# Substitutions in a nanobody designed against nucleoid-associated protein Bind_0255

The target was the nucleoid-associated protein Bind_0255 from Beijerinckia indica subsp. indica. Its site comprised a glycine-rich loop between two strands and a neighboring, largely helical surface bearing acidic and aliphatic side chains.

Target sequence: MKDMMGLLKQAQAMQAKVQDMQAALEQITVEGHAGGGLVKITLTVKGQIRSVSIDPSLLKPEEKEIVEDLVALAYENARHQAEQIMEEKMREVTGGMQLPF

Starting nanobody (VHH) sequence: EVQLLESGGGEVQPGGSLRLSCAASGFTLSDYKMSWYRQAPGKQREWVSIILRSGLPLYAESVKGRFTISRDNAKNTLYLQMSSLRAEDTAVYYCARISPKAKRLLRPEAADYWGQGTLVTVKP

No binding measurements entered this work, and every structure and outcome was computed. Residues were numbered sequentially along each chain, without an antibody numbering scheme. In the starting model, binder Tyr59, Glu61 and Lys64 met the target loop at Gly35 to Gly37, while the binder's CDR3 lay against target Glu65, Ile66 and Asp69. Each round was made from, and compared with, the running best, initially the starting design.

(1) Changing binder lysine 103 to tyrosine, in CDR3, gave a predicted loss in binding. The lysine had only grazed target Glu65 and Asp69, and the variant could not be placed reliably on the target. A positive charge near these carboxylates may have helped, but the contacts did not establish a cause.

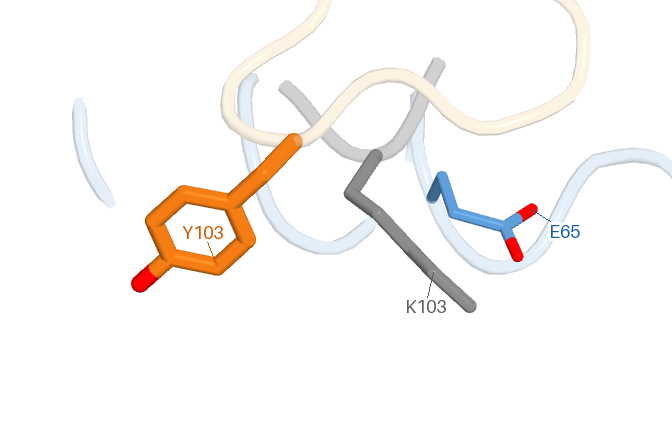
Binder lysine 103 to tyrosine beside target Glu65, with the old side chain in gray, the new one in orange and the target residue in blue. Here and below, any dashes link polar atoms that lie close in one sampled model; the text counts only contacts that most of the models share.

(2) Binder lysine 33 to serine in CDR1, with leucine 56 to isoleucine and leucine 58 to isoleucine in CDR2, was computed to be strongly unfavorable. Lys33 had formed a salt bridge with target Glu63, Leu56 had made only marginal contact, and binder Leu58 had rested against target Gly35, Leu38, Leu58, Ile66 and Leu70. No dependable model of the new complex emerged. Removal of the salt bridge was a plausible cause, although the three substitutions were not separated.

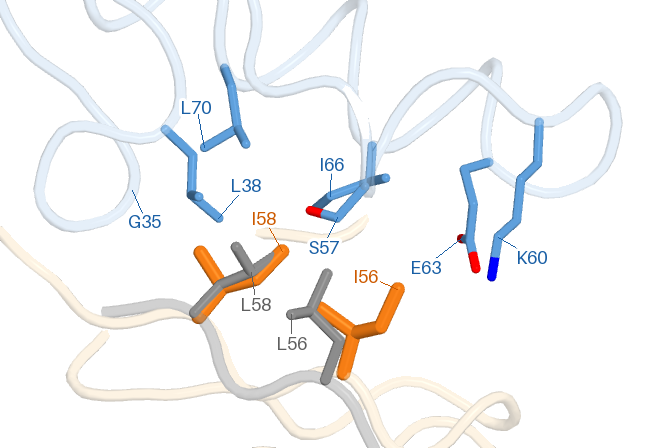
Binder leucines 56 and 58 to isoleucine, with target Gly35, Leu38, Ser57, Ile66 and Leu70 among the residues drawn.

(3) With leucine 52 changed to valine in CDR2, the binder was predicted to bind more weakly. Leu52 had lain against target Glu63. The shorter valine may have been unable to reach that far, but the variant's placement was too uncertain to confirm this. The starting design remained the running best.

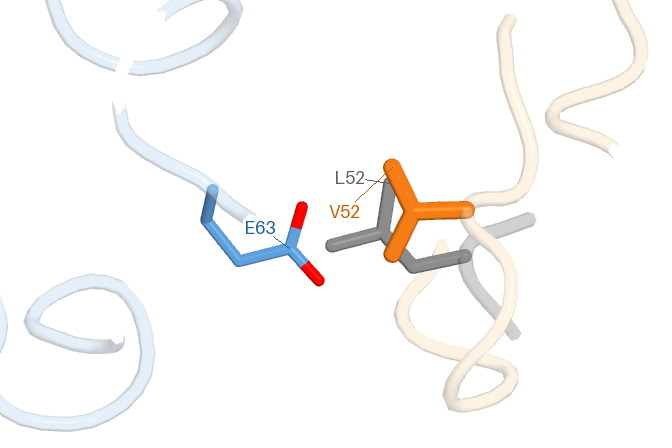
Binder leucine 52 to valine, with target Glu63.

(4) Binder leucine 58 to isoleucine, made alone, was predicted to boost binding and was carried forward. Isoleucine kept the contacts with target Gly35, Leu38 and Leu70 and gave up those with target Leu58 and Ile66. Its β-branched shape may have suited the local backbone or the hydrophobic patch better, since no added contact explained the gain. The loss in round 2 therefore probably involved the other substitutions made there.

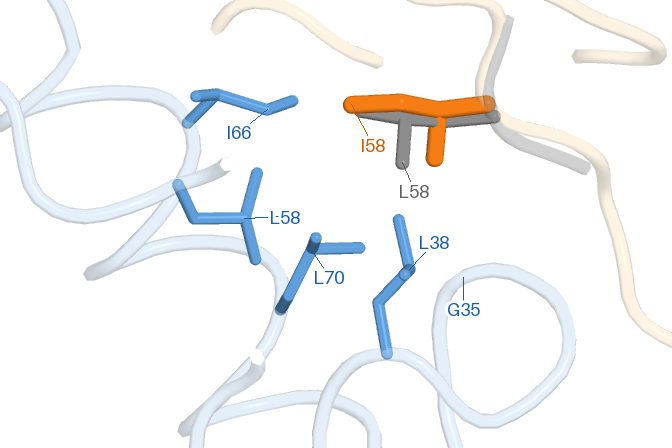
Binder leucine 58 to isoleucine, with target Gly35, Leu38, Leu58, Ile66 and Leu70.

(5) Changing binder tyrosine 59 to proline, in CDR2, produced a predicted gain, and the variant became the running best. Tyr59 had made a main-chain hydrogen bond to the backbone of target Gly36, whereas proline nestled against Gly35 and Gly36. Glycines leave their backbone exposed, so a compact ring could plausibly fit closely there while also stiffening the binder.

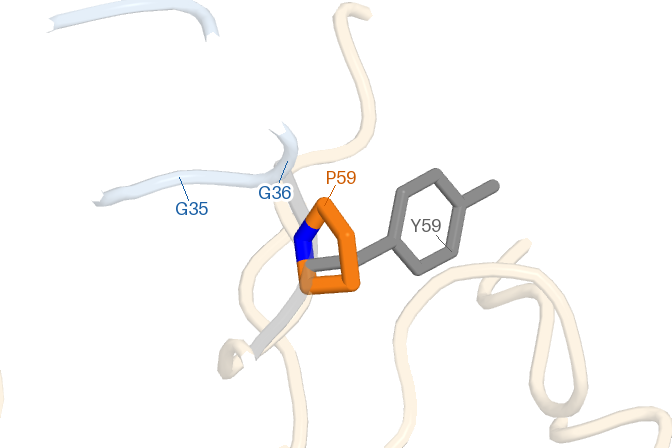
Binder tyrosine 59 to proline, with target Gly35 and Gly36.

(6) Binder arginine 104 to histidine, in CDR3, left predicted binding about the same and was not adopted. A salt bridge with target Asp69 gave way to a glancing contact. That ion pair apparently contributed little overall, as can happen when the cost of desolvating two charges offsets their attraction.

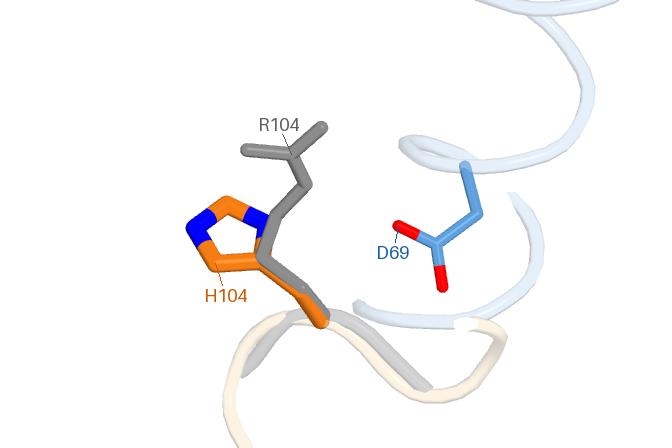
Binder arginine 104 to histidine, with target Asp69.

(7) Binder leucine 56 to lysine in CDR2, with arginine 104 to histidine and leucine 105 to proline in CDR3, was computed to be favorable, and all three entered the running best. Where Leu56 had only brushed the target, Lys56 lay against target Leu38 and Ser57 and hydrogen-bonded to the serine. His104 replaced the salt bridge to target Asp69 with a hydrogen bond. Pro105 stayed against target Glu65 and Ile66 but, having no amide hydrogen, lost the backbone hydrogen bond to Asp69. Elsewhere, binder Lys33 gained contact with target Ile66 as binder Leu106 lost it, framework Trp47 reached target Leu73, and binder Pro59 formed a main-chain hydrogen bond with target Gly36. Better anchoring at position 56 and a stiffer CDR3 were both possible explanations, but neither was isolated.

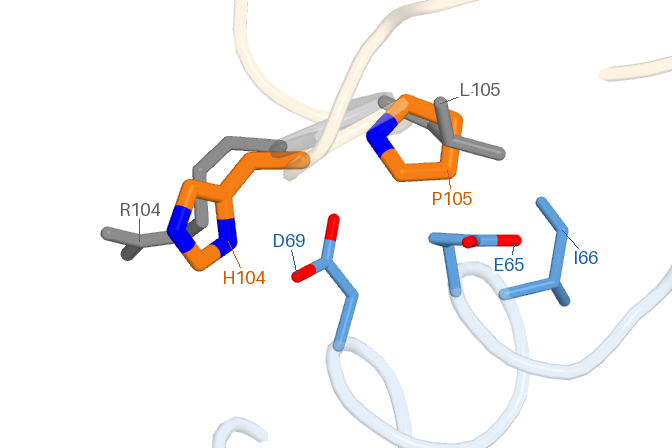
Binder leucine 105 to proline and arginine 104 to histidine, with target Glu65, Ile66 and Asp69.

(8) Binder leucine 29 to isoleucine in CDR1, proline 59 to tyrosine and histidine 104 to arginine were together predicted to diminish binding and were discarded. Position 29 had no stable target contact in either form. Tyr59 retained the main-chain hydrogen bond but lacked proline's close fit to target Gly35 and Gly36, and binder Lys56 left target Leu38. Neither the restored Arg104 salt bridge to target Asp69 nor a new hydrogen bond from binder Glu61 to the backbone of target Ala34 made up the difference. In light of round 5, removal of the proline was the likeliest cause.

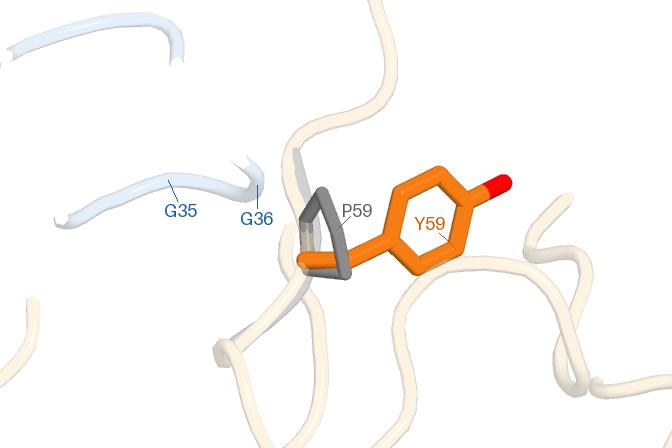
Binder proline 59 to tyrosine, with target Gly35 and Gly36.

(9) Binder histidine 104 to aspartate brought a large predicted loss. The hydrogen bond to target Asp69 was replaced by a close approach of two carboxylates, although binder Leu106 regained contact with target Ile66. Because arginine and histidine had performed similarly here, charge repulsion seemed the best explanation. His104 was retained.

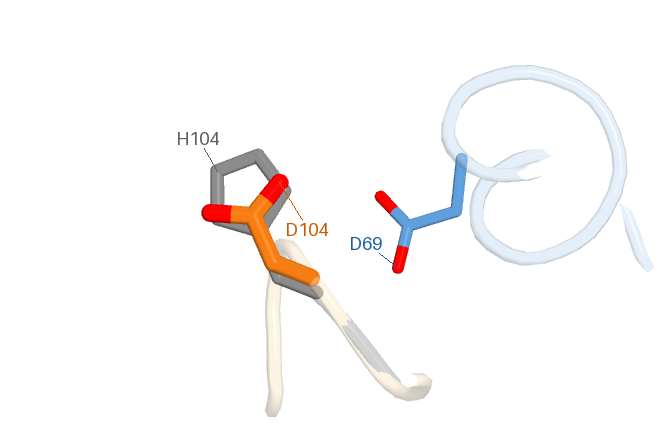
Binder histidine 104 to aspartate, with target Asp69.

(10) A binder combining leucine 52 to asparagine, proline 59 to glutamine and histidine 104 to asparagine was predicted to bind much more weakly and was set aside. Asn52 exchanged leucine's packing against target Glu63 and Ile66 for a hydrogen bond to Glu63. Gln59 kept only the main-chain bond to target Gly36, while Asn104 still hydrogen-bonded to target Asp69. Binder Lys33 lost its salt bridge and Lys56 its contact with target Leu38, though binder Glu61 gained a bond to the backbone of target Ala34. Polar amides seemed poor replacements for the nonpolar side chains at 52 and 59, but individual contributions were unresolved.

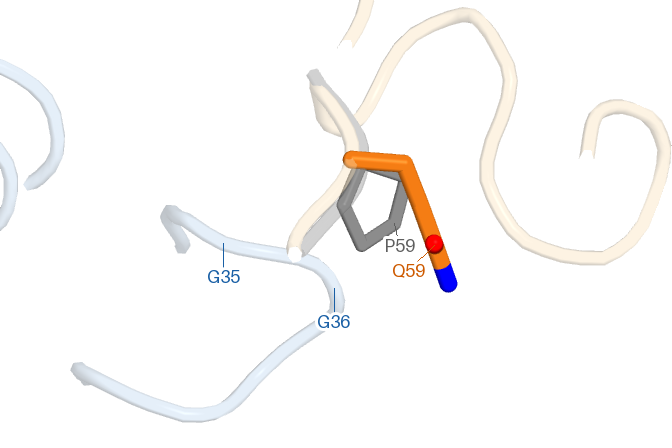
Binder proline 59 to glutamine, with target Gly35 and Gly36.

(11) Binder lysine 33 to serine, lysine 103 to glycine and histidine 104 to arginine were jointly computed to be highly unfavorable, and none was kept. Ser33 lost both the salt bridge to target Glu63 and the contact with Ile66, Gly103 remained peripheral, and binder Lys56 again left target Leu38. At target Asp69, Arg104 formed a salt bridge and binder Pro105 added contact. As in round 2, removal of Lys33 was a likely contributor, though glycine may also have loosened CDR3.

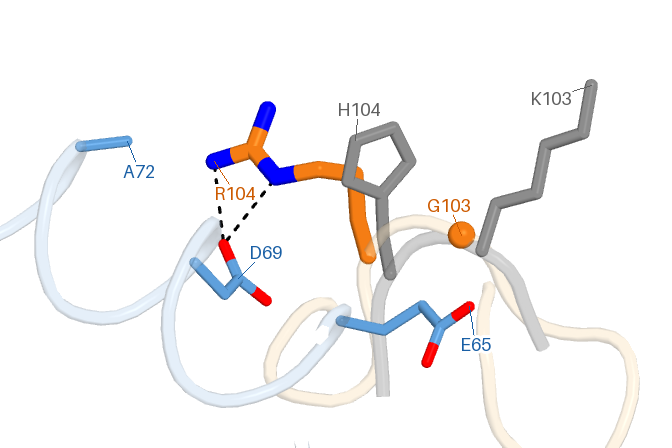
Binder histidine 104 to arginine and lysine 103 to glycine, with target Glu65, Asp69 and Ala72.

(12) Changing binder arginine 53 to phenylalanine, in CDR2, was predicted to diminish binding, so the arginine stayed. Neither side chain touched the target consistently, and contacts did not explain the result. Longer-range attraction between arginine and the acidic site was one possibility.

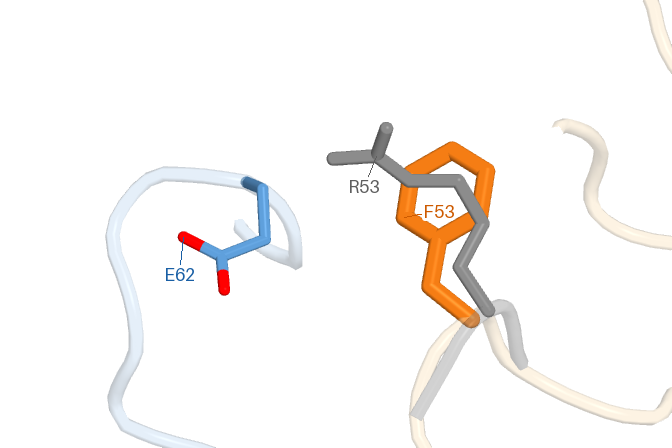
Binder arginine 53 to phenylalanine, with target Glu62.

(13) Binder lysine 33 to aspartate, lysine 56 to arginine and histidine 104 to arginine gave a predicted loss and were not carried forward. Asp33 lost the salt bridge to target Glu63 and only skimmed Ile66. Arg56 hydrogen-bonded to target Ser57 and formed its own salt bridge with Glu63, but left Leu38 and approached the like charge of target Lys60. Arg104 again paired with target Asp69. The new bridge may have partly replaced that of Lys33, which would fit a milder loss than in rounds 2 and 11.

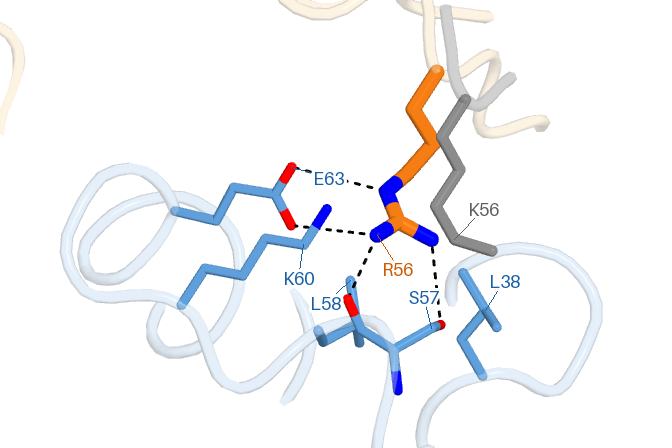
Binder lysine 56 to arginine, with target Leu38, Ser57, Leu58, Lys60 and Glu63.

(14) Binder leucine 29 to isoleucine, made alone, was computed to be roughly neutral, and the running best stood. Neither residue made a lasting target contact. This substitution had therefore probably contributed little to the loss in round 8.

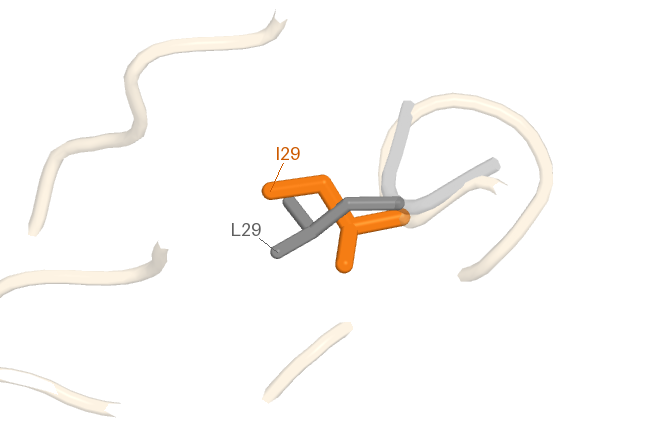
Binder leucine 29 to isoleucine, with no target residue near enough to be drawn.

(15) With binder lysine 103 changed to asparagine, predicted binding was essentially unchanged, and lysine was kept. Both side chains only grazed target Glu65 and Asp69. The positive charge thus appeared dispensable, suggesting that the loss in round 1 arose from tyrosine itself, perhaps from its bulk.

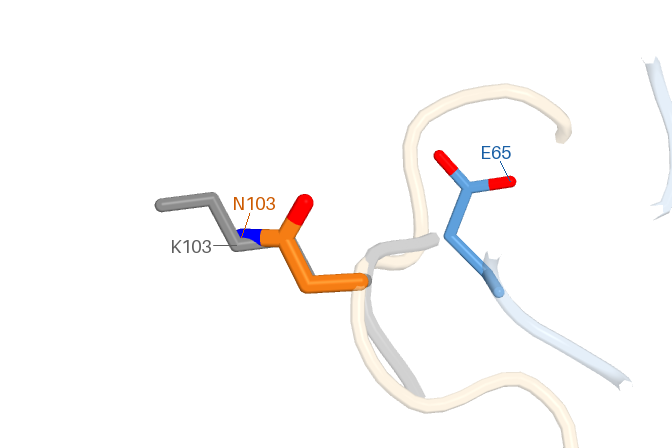
Binder lysine 103 to asparagine, with target Glu65.

(16) Binder arginine 107 to tyrosine, in CDR3, yielded no clear predicted gain or loss and was not adopted. Tyrosine leaned against target Asp69, which arginine had scarcely reached. An aromatic ring beside a carboxylate presumably offered little net benefit.

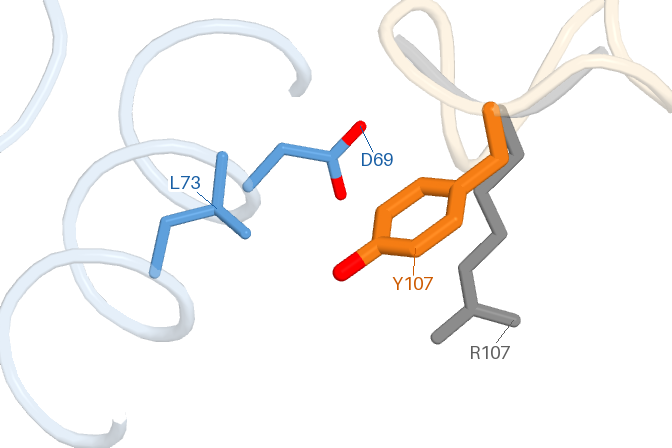
Binder arginine 107 to tyrosine, with target Asp69 and Leu73.

(17) Binder leucine 106 to tyrosine, in CDR3, was predicted to diminish binding sharply and was rejected. Leu106 had made a backbone hydrogen bond to target Asp69 and fitted against Asp69 and Leu70. Tyrosine touched target Asp69 and Leu73 instead, without the hydrogen bond. Binder Lys33 and Leu52 lost contact with target Ile66, and binder Trp47 with target Leu73, although Lys33 gained a hydrogen bond to the backbone of target Glu62. The ring was probably too large for the space and disturbed the surrounding packing.

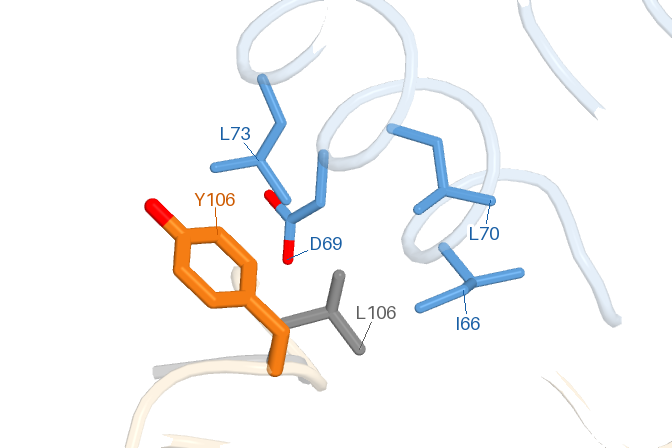
Binder leucine 106 to tyrosine, with target Ile66, Asp69, Leu70 and Leu73.

The best design overall was that of round 7, which differed from the start at Lys56, Ile58, Pro59, His104 and Pro105. It was predicted to bind far more tightly than the starting design, and its interface was modelled with confidence.

Final sequence: EVQLLESGGGEVQPGGSLRLSCAASGFTLSDYKMSWYRQAPGKQREWVSIILRSGKPIPAESVKGRFTISRDNAKNTLYLQMSSLRAEDTAVYYCARISPKAKHPLRPEAADYWGQGTLVTVKP

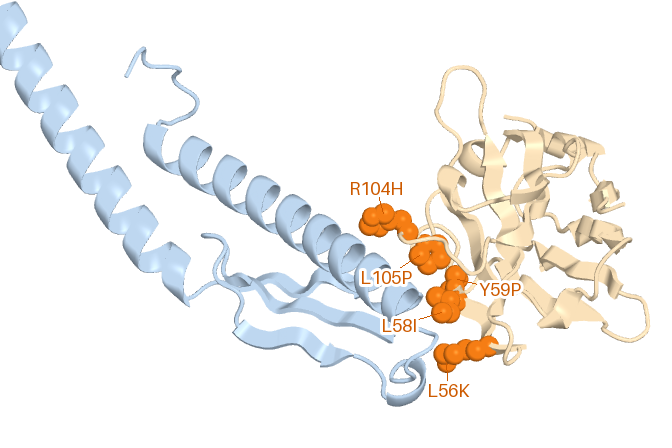
The whole final complex, with the target in pale blue, the binder in pale orange and the side chains that differ from the start as orange spheres.

At the target's glycine loop and adjoining leucines, the predictions favored compact nonpolar side chains, namely isoleucine at binder position 58 and proline at 59. Framework Glu61 and Lys64 hydrogen-bonded to that loop's backbone and Trp47 met target Leu73, but none of these was varied. Around target Glu63 and Ile66, the predictions favored leucine at binder position 52 and, judging from combined substitutions only, a long, positive lysine at 33. At target Asp69 and Leu70, they favored leucine at binder position 106 and a hydrogen-bond donor such as histidine or arginine at 104. Binder Lys56 and Pro105 were favored as part of one combination. The predictions argued against placing a negative charge beside target Asp69, shortening binder Leu52, and introducing aromatic rings at binder positions 53, 103 or 106.